# Designing a minibinder against thiamine diphosphokinase

Target, thiamine diphosphokinase from the Parcubacteria group (possibly one domain of it): MSNTKQTILIGTGNVIIDQFLSIYKEDSSLVAVDGGANHLKKLDIIPDKIIGDLDSLENKEYWKENTEIIEISDQNSTDLEKALENTQSKLYLAFGFEGERFDHTLQILHVLSKYLKKNIIFFAGTDIIFRLPKRWSIELPIYTRISLYPLHKTNILASEGLKWPVDELEMQQGHLIGISNKTVNSTVSIEQKKPNLVCVTHAKFYAKIMQTLL

Starting binder, 74 residues: QSDVFLSEEEEEAAEELFEELLDKFLEALFFQNPAEAFALYKSQLDQYYAQGIFTEEMYQEFLRALEETYAFFQ

Folding the sequences together gives this model.
Amino acid sequence: MSNTKQTILIGTGNVIIDQFLSIYKEDSSLVAVDGGANHLKKLDIIPDKIIGDLDSLENKEYWKENTEIIEISDQNSTDLEKALENTQSKLYLAFGFEGERFDHTLQILHVLSKYLKKNIIFFAGTDIIFRLPKRWSIELPIYTRISLYPLHKTNILASEGLKWPVDELEMQQGHLIGISNKTVNSTVSIEQKKPNLVCVTHAKFYAKIMQTLL
Amino acid sequence: QSDVFLSEEEEEAAEELFEELLDKFLEALFFQNPAEAFALYKSQLDQYYAQGIFTEEMYQEFLRALEETYAFFQ
Repeated sequence: MSNTKQTILIGTGNVIIDQFLSIYKEDSSLVAVDGGANHLKKLDIIPDKIIGDLDSLENKEYWKENTEIIEISDQNSTDLEKALENTQSKLYLAFGFEGERFDHTLQILHVLSKYLKKNIIFFAGTDIIFRLPKRWSIELPIYTRISLYPLHKTNILASEGLKWPVDELEMQQGHLIGISNKTVNSTVSIEQKKPNLVCVTHAKFYAKIMQTLL
Repeated sequence: QSDVFLSEEEEEAAEELFEELLDKFLEALFFQNPAEAFALYKSQLDQYYAQGIFTEEMYQEFLRALEETYAFFQ
């Protein structure tokens, strides 16, 4: 019997610790991205490995004794990109990649655009951020907040279950985006010409979202 | 008592208030006993209705949404 096993990534940015702890399990695949290990040290959690250029990593001697460290000093990619390119998983749950600096948020959008063969759910405060597949369907309660943001120009071929229907729209940055939508039926579906939409909703739905991406 | 009448602006504010309540309930489901969290936020919804913030139709719709959200995670 096969199990799909997700990989948890933790970076240096903001993490709601109790939220992370409610999701992390001892048998989880856990990778710290550079200074993301600093969060784990405070929690007495040992990741499977630490990946990055290690510029923001504290307690390096402790980590050398307790886990695998993969140092990549390449200046042409971010530590998150290094982690994604040096791990094998169909699904990632990513914590600590947004925060006080807005440029980290732009990196999330960059990564979602670049790694089309990886499903990545970013936790950002009370929200999750992920890219929708070409055809997407999900069961959700009514009044569930859903925002849709185009990474690139995309045509929406069909939609169901949203208060403001988006079918037959062309979405593009600088032209039309679909933030602050909500569900009005329990079945929500969206079909795009190309899988260019980012979706934002409440983080509590992450497990259901995972099921729709696998 | 008779149902309340709300302006379009008041209806928008009422919907925003419910959306905030629902977000807090969802967040509480990470950390609190689900049944206790539901009772707390339903009590808050009932208080808003008693204060005349919602029409009866709005209250029934919001209650249905809160109940569906609770059931979804059971």

The binder presents helices 1 and 3 to the target. On the target, the site includes a stretch from Glu139 to Arg145 with Lys182 nearby, a second from His202 to Lys208, and a helix bearing Asp18, Gln19, Ser22 and Ile23.

Every structure and outcome here is computed, with no laboratory assay behind it. Each variant is made from, and compared with, the working design, meaning the best so far. Edits always name binder residues.

## Helix 1 and target His202

What do Glu19Arg, Leu26Glu and Glu27Thr do together?

Result: predicted binding is much weaker, with no reliable placement of the binder. Originally, Glu19 forms a salt bridge with target Lys182, Leu26 packs against target His202, Lys204 and Phe205, and Glu27 hydrogen-bonds to that histidine. Charge reversal at 19 and a buried carboxylate at 26 are both plausible costs.

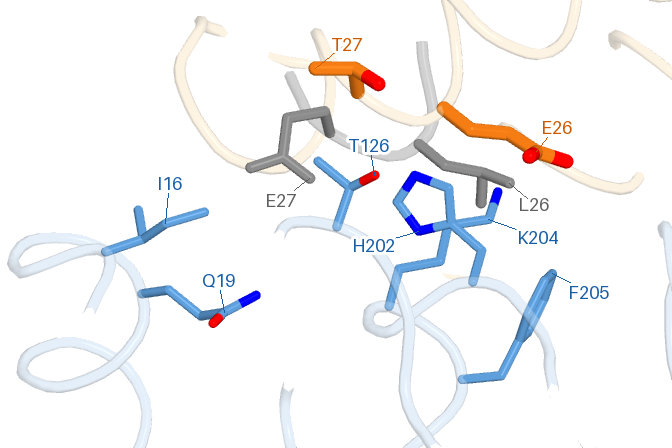
Leu26Glu and Glu27Thr near target His202, Lys204 and Phe205, with old side chains gray, new ones orange and target residues blue. Dashes in these pictures mark polar contacts in a single prediction; the text follows the consensus of the predictions, so the two can differ.

How does Leu26Phe fare alongside Phe62Asp?

Result: the pair is computed to be strongly unfavorable. Phe26 keeps target His202 and Phe205 but loses Lys204. On helix 3, Asp62 only grazes target Tyr143, where phenylalanine packed, and binder Glu15 loses its polar links. Replacing a ring with a small charged group may undermine the support around that tyrosine.

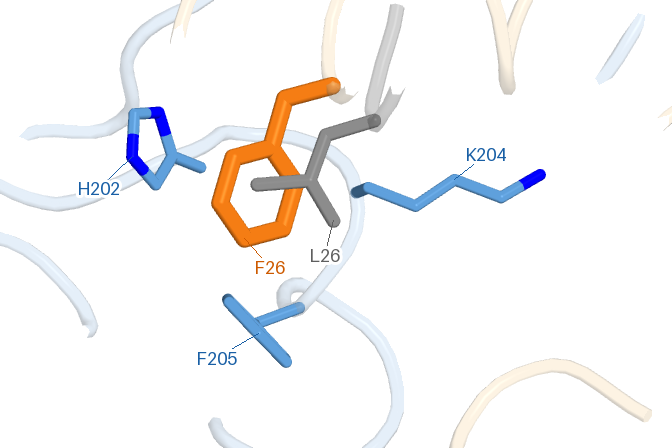
Leu26Phe beside target His202, Lys204 and Phe205.

## Helix 3 and the end of helix 1

What follows from Glu61Ile, Glu68Ile and Phe72Asp?

Result: predicted binding falls sharply, and the pose becomes uncertain. In the working design, Glu61 rests on target Tyr143, Glu68 hydrogen-bonds to the backbone of target Ile142, and Phe72 lies among target Leu140, Pro141, Phe205 and Lys208. Isoleucine cannot make that hydrogen bond, and aspartate seems ill suited to the largely nonpolar patch.

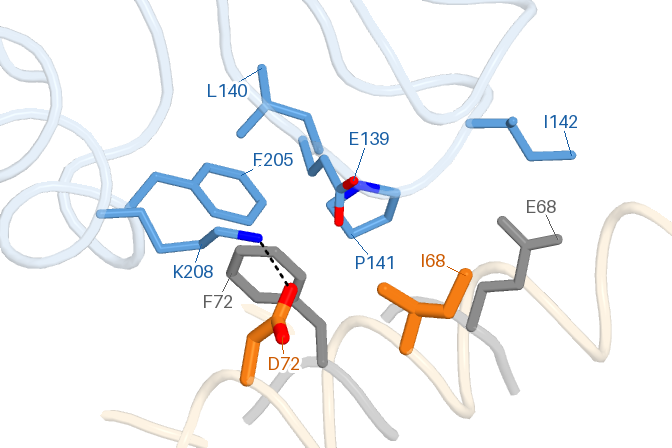
Phe72Asp and Glu68Ile near target Leu140, Pro141, Ile142 and Phe205.

And if Phe31Gln is combined with Phe72Pro?

Result: this is computed to be highly unfavorable, leaving no dependable pose. The edits remove the ring against target Asp18 and Gln19 and the ring against target Pro141 and Phe205. Proline also lacks the backbone NH a helix uses, so it may distort the end of helix 3.

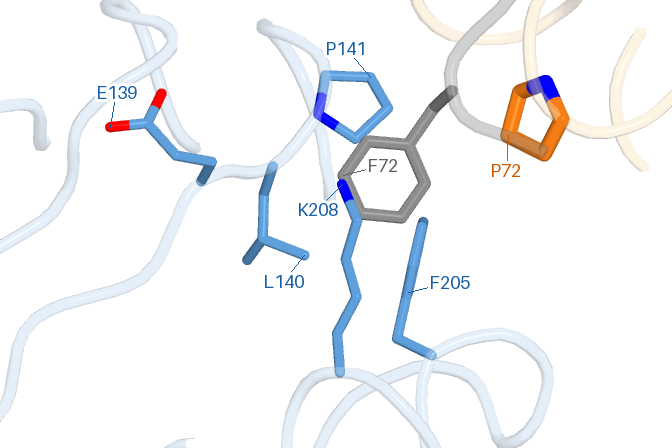
Phe72Pro with target Leu140, Pro141, Phe205 and Lys208.

What about Phe30Glu, Ala65Val and Thr69Ile?

Result: predicted binding is far weaker, and the binder's position is unresolved. Phe30 normally nestles among target Gln19, Ile23, Ala203 and Lys204, where glutamate would offer less nonpolar surface. Ala65 sits against target Ile142 and Tyr143, and Thr69 against target Pro141, so larger branched residues might also crowd helix 3.

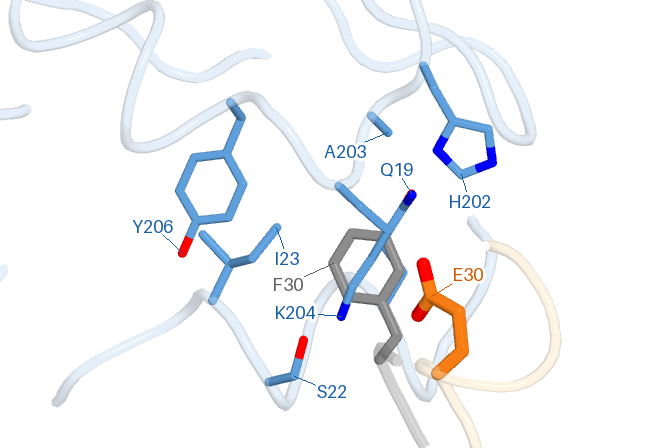
Phe30Glu near target Gln19, Ile23, Ala203 and Lys204.

## From target Tyr143 to the target helix

How do Leu26Met and Glu61Val compare with the working design?

Result: they are computed to be unfavorable. Met26 reaches target His202 and Phe205 but not Lys204, and Val61 only brushes target Ile142 and Tyr143. Binder Glu15 and Glu27 also lose hydrogen bonds. Since phenylalanine at 26 loses the same lysine contact, leucine's shape may fit best.

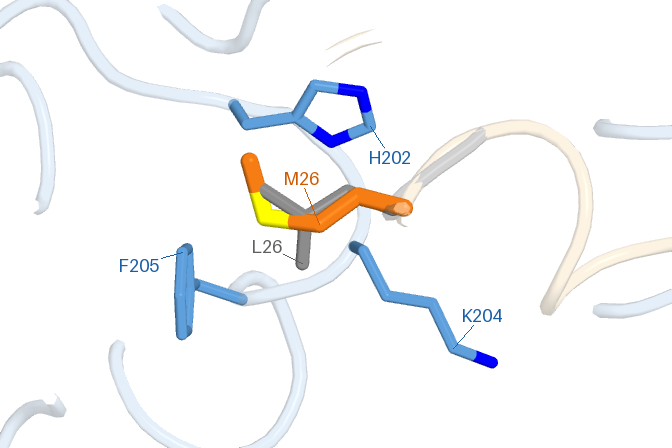
Leu26Met against target His202, Lys204 and Phe205.

What happens with Glu15Asp and Phe30Trp?

Result: predicted binding is stronger, and this becomes the working design. The shorter Asp15 preserves the hydrogen bond to target Tyr143 and the salt bridge with target Lys182. Trp30 keeps phenylalanine's partners and adds target Ser22 and Tyr206. Its larger ring probably fills the pocket more fully, although neither edit is tested alone. The gain comes despite lost backbone hydrogen bonds at binder positions 23 and 29.

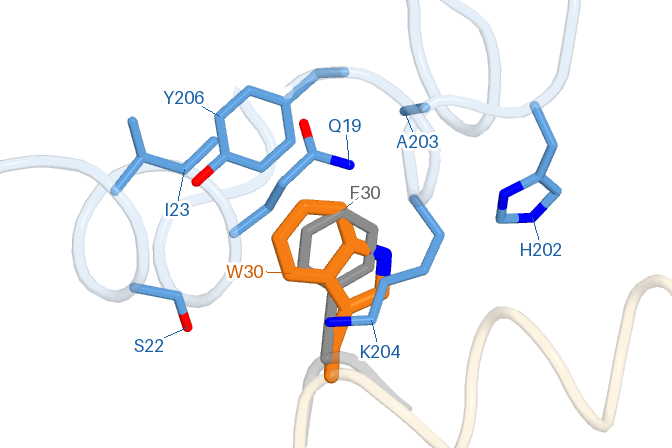
Phe30Trp among target Gln19, Ser22, Ile23, Ala203, Lys204 and Tyr206.

Where do Glu19Gln, Glu27Ser and Phe31Thr lead?

Result: the combination is computed to be favorable, and all three edits join the working design. Gln19 gives up the salt bridge with target Lys182, while Thr31 touches target Asp18 as phenylalanine did. Ser27 loses contact with target Thr126 but keeps a hydrogen bond to target His202 and adds a backbone one. Binder Asp23 regains its own backbone bond there. A small residue at 27 may let the helix settle closer to the histidine.

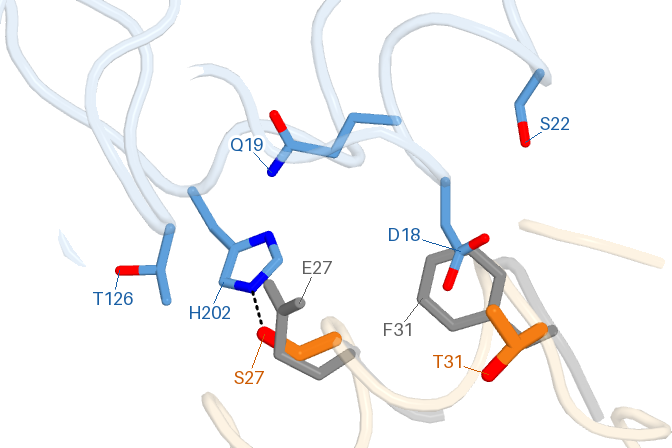
Glu27Ser and Phe31Thr with target Asp18, Gln19, Thr126 and His202.

## Around target Tyr143 and Ile142

What is the effect of Gln19Gly with Glu61Val?

Result: predicted binding is essentially unchanged, so the working design stays. Gln19 only skims target Tyr143 and Arg145, and glycine makes no lasting contact. Val61 packs against the tyrosine as glutamate did. Neither original side chain seems essential, which casts more suspicion on Leu26Met in the earlier pairing, though the background differs.

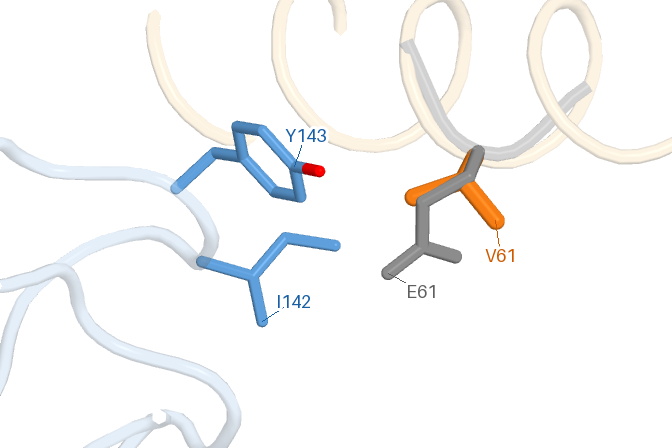
Glu61Val beside target Ile142 and Tyr143.

How does the binder respond to Asp15Leu, Leu22Lys and Glu61Ala?

Result: predicted binding weakens. Leu15 touches target Tyr143, Lys163 and Lys182 but forms no hydrogen bond or salt bridge. Lys22 trades packing on the tyrosine for hydrogen bonds along target Ile142 to Thr144. Ala61 makes little contact, and binder Arg64 and Glu68 let go of target Ile142. The new bonds apparently fail to repay these losses.

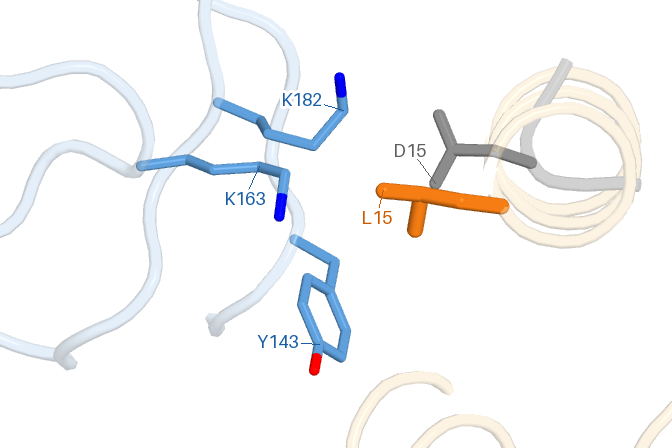
Asp15Leu near target Tyr143, Lys163 and Lys182.

What comes of Phe18Leu, Glu68Lys and Phe73Lys?

Result: the set is computed to be very unfavorable. Leu18 still packs against target Tyr143. Lys68 gains a salt bridge with target Glu139 but abandons the backbone of target Ile142. Lys73 loses target Phe205 and brings positive charge close to target Lys204. That repulsion and the lost hydrogen bond may outweigh the new salt bridge.

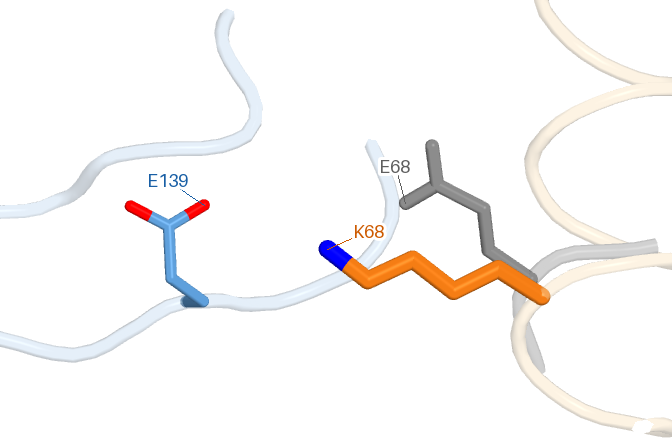
Glu68Lys and target Glu139, with the old binder laid onto the new pose.

## Facing target Arg145 and Lys204

What do Asp23Val, Leu29Phe and Phe62Leu bring?

Result: predicted binding drops steeply. Phe29 and Leu62 keep their respective partners, target Lys204 and Tyr143. Val23 packs against target Thr126 and His202 but cannot replace aspartate's salt bridge with target Arg145, and binder Ser27 loses its backbone bond to the histidine. Position 23 is the clearest suspect, though not isolated.

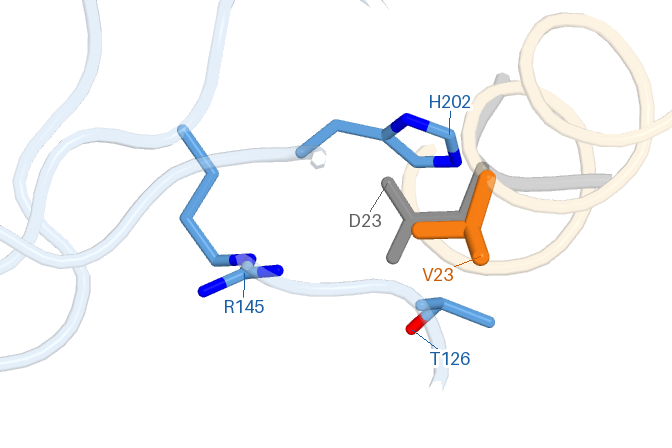
Asp23Val with target Thr126, Arg145 and His202.

How do Gln19Met, Asp23Gly and Trp30Glu fare?

Result: they are computed to be unfavorable. Met19 adds packing against target Tyr143, Arg145 and Lys182, but Gly23 forfeits the salt bridge. Glu30 hydrogen-bonds to target Gln19 and touches target Lys204, leaving the rest of tryptophan's pocket vacant. Extra contact at 19 seems a poor exchange.

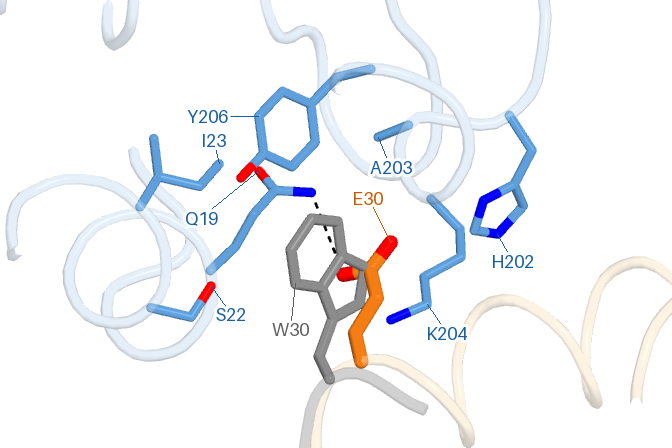
Trp30Glu among target Gln19, Ser22, Ile23, Lys204 and Tyr206.

## The target's Pro141 loop and its neighbors

What happens with Ala65Gly and Glu68Ser?

Result: predicted binding holds about level, and the edits are not kept. Gly65 has only faint contact with target Ile142 and Tyr143. Ser68 reproduces glutamate's packing on target Pro141 and Ile142, along with the hydrogen bond to the latter's backbone. That bond may matter more than length or charge at 68.

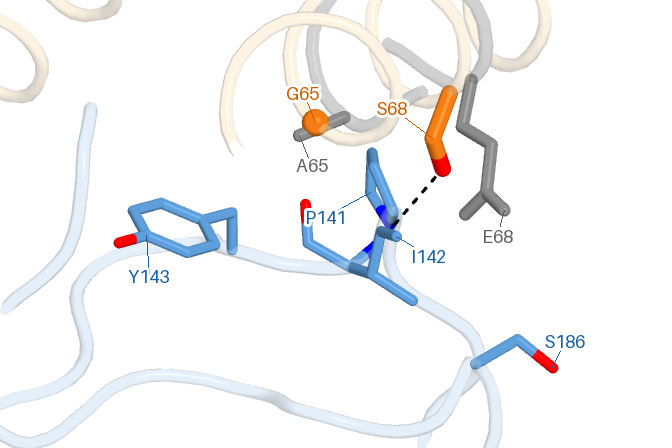
Glu68Ser and Ala65Gly along target Pro141, Ile142 and Tyr143.

And with Leu22Phe plus Asp23Asn?

Result: predicted binding is weaker. Phe22 still rests on target Tyr143. Asn23 hydrogen-bonds to target His202 but, being neutral, loses the salt bridge with target Arg145. Binder Leu26 and Ser27 also shed contacts. Asparagine closely matches aspartate in size, which points toward charge, although the bulkier Phe22 could contribute.

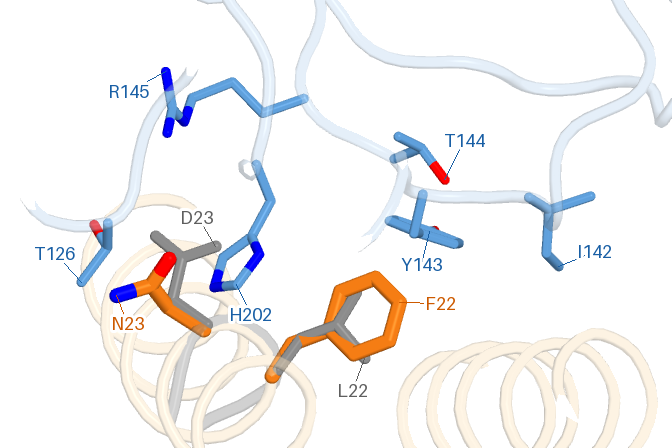
Asp23Asn and Leu22Phe near target Tyr143, Arg145 and His202.

What does Gln19Lys do together with Phe73Trp?

Result: the pair is computed to be unfavorable. Lys19 places a positive charge near target Lys182, while Trp73 gains no partner beyond phenylalanine's target Lys204 and Phe205. Repulsion would fit the earlier arginine variant at 19, but a poor tryptophan fit is also possible.

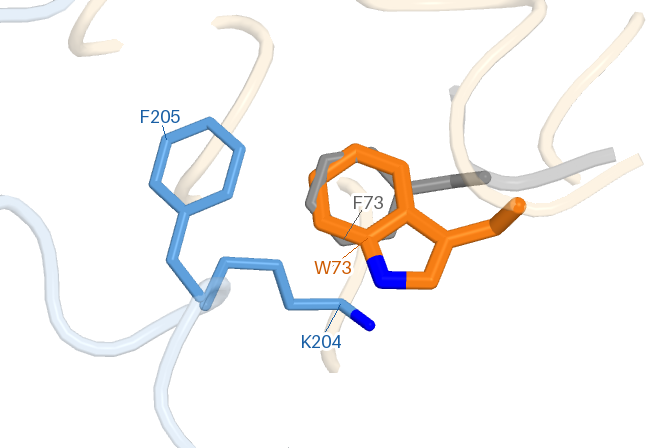
Phe73Trp against target Lys204 and Phe205.

How do Phe18Tyr, Asp23Glu and Leu29Pro turn out?

Result: predicted binding is much weaker, with no trustworthy pose to explain why. Proline replaces a leucine that packs on target Lys204 and may bend helix 1 just before Trp30. Tyr18 adds a hydroxyl to a ring facing target Tyr143, and Glu23 lengthens the acid facing target Arg145. Neither can be judged separately.

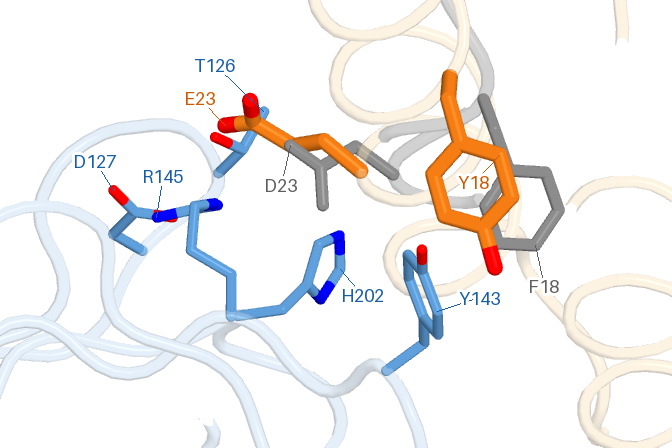
Asp23Glu and Phe18Tyr near target Tyr143, Arg145 and His202, with the variant laid onto the earlier design's pose.

What follows from Glu68Leu, Phe72Met and Phe73Asn?

Result: predicted binding declines. Leu68 touches target Pro141 but cannot hydrogen-bond to target Ile142. Met72 reaches target Glu139 and Leu140 while losing target Phe205, and Asn73 scarcely meets target Lys204 or Phe205. The cost probably combines the missing bond with reduced aromatic packing.

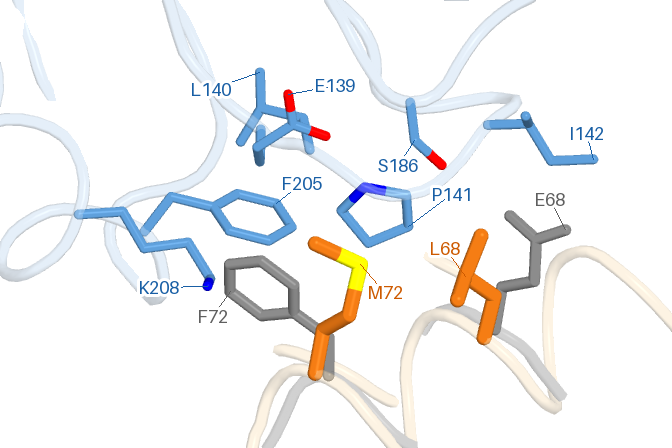
Phe72Met and Glu68Leu near target Glu139, Pro141, Ile142 and Phe205.

## What this target wants

The best design carries Glu15Asp, Glu19Gln, Glu27Ser, Phe30Trp and Phe31Thr. Its interface is confidently modelled, and its predicted binding is stronger than that of the starting binder.

Final binder: QSDVFLSEEEEEAADELFQELLDKFLSALWTQNPAEAFALYKSQLDQYYAQGIFTEEMYQEFLRALEETYAFFQ

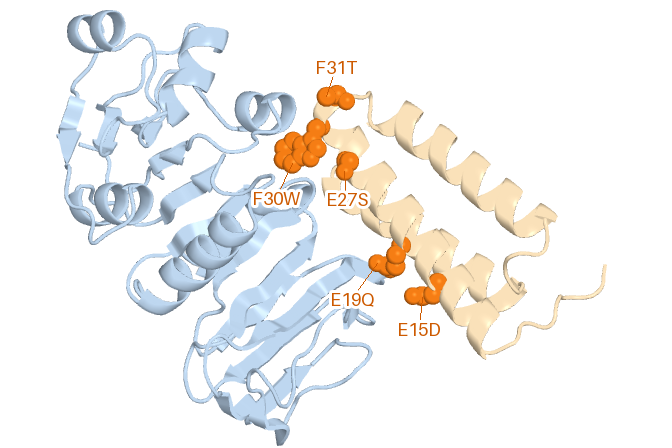
The final complex, with the target pale blue, the binder pale orange and side chains that differ from the start as orange spheres.

Because edits come in groups, preferences at single positions are inferences. The predictions favor a large aromatic at binder position 30, with tryptophan spanning target Ile23 to Tyr206. They also favor leucine at 26 and phenylalanines at 72 and 73 around target Phe205, with Phe18, Leu22 and Phe62 against target Tyr143.

The favored polar contacts are an acid at 15 for target Tyr143 and Lys182, aspartate at 23 for target Arg145, and serine at 27 for target His202. At 68, either glutamate or serine can bond to the backbone of target Ile142. Positions 19, 31 and 61 appear more forgiving, and 65 accepts alanine or glycine.

The predictions argue against acids at the packing positions 26, 30, 62 and 72, positive charge at 19 or 73 beside the target's lysines, loss of the charge at 23, and proline within either binding helix.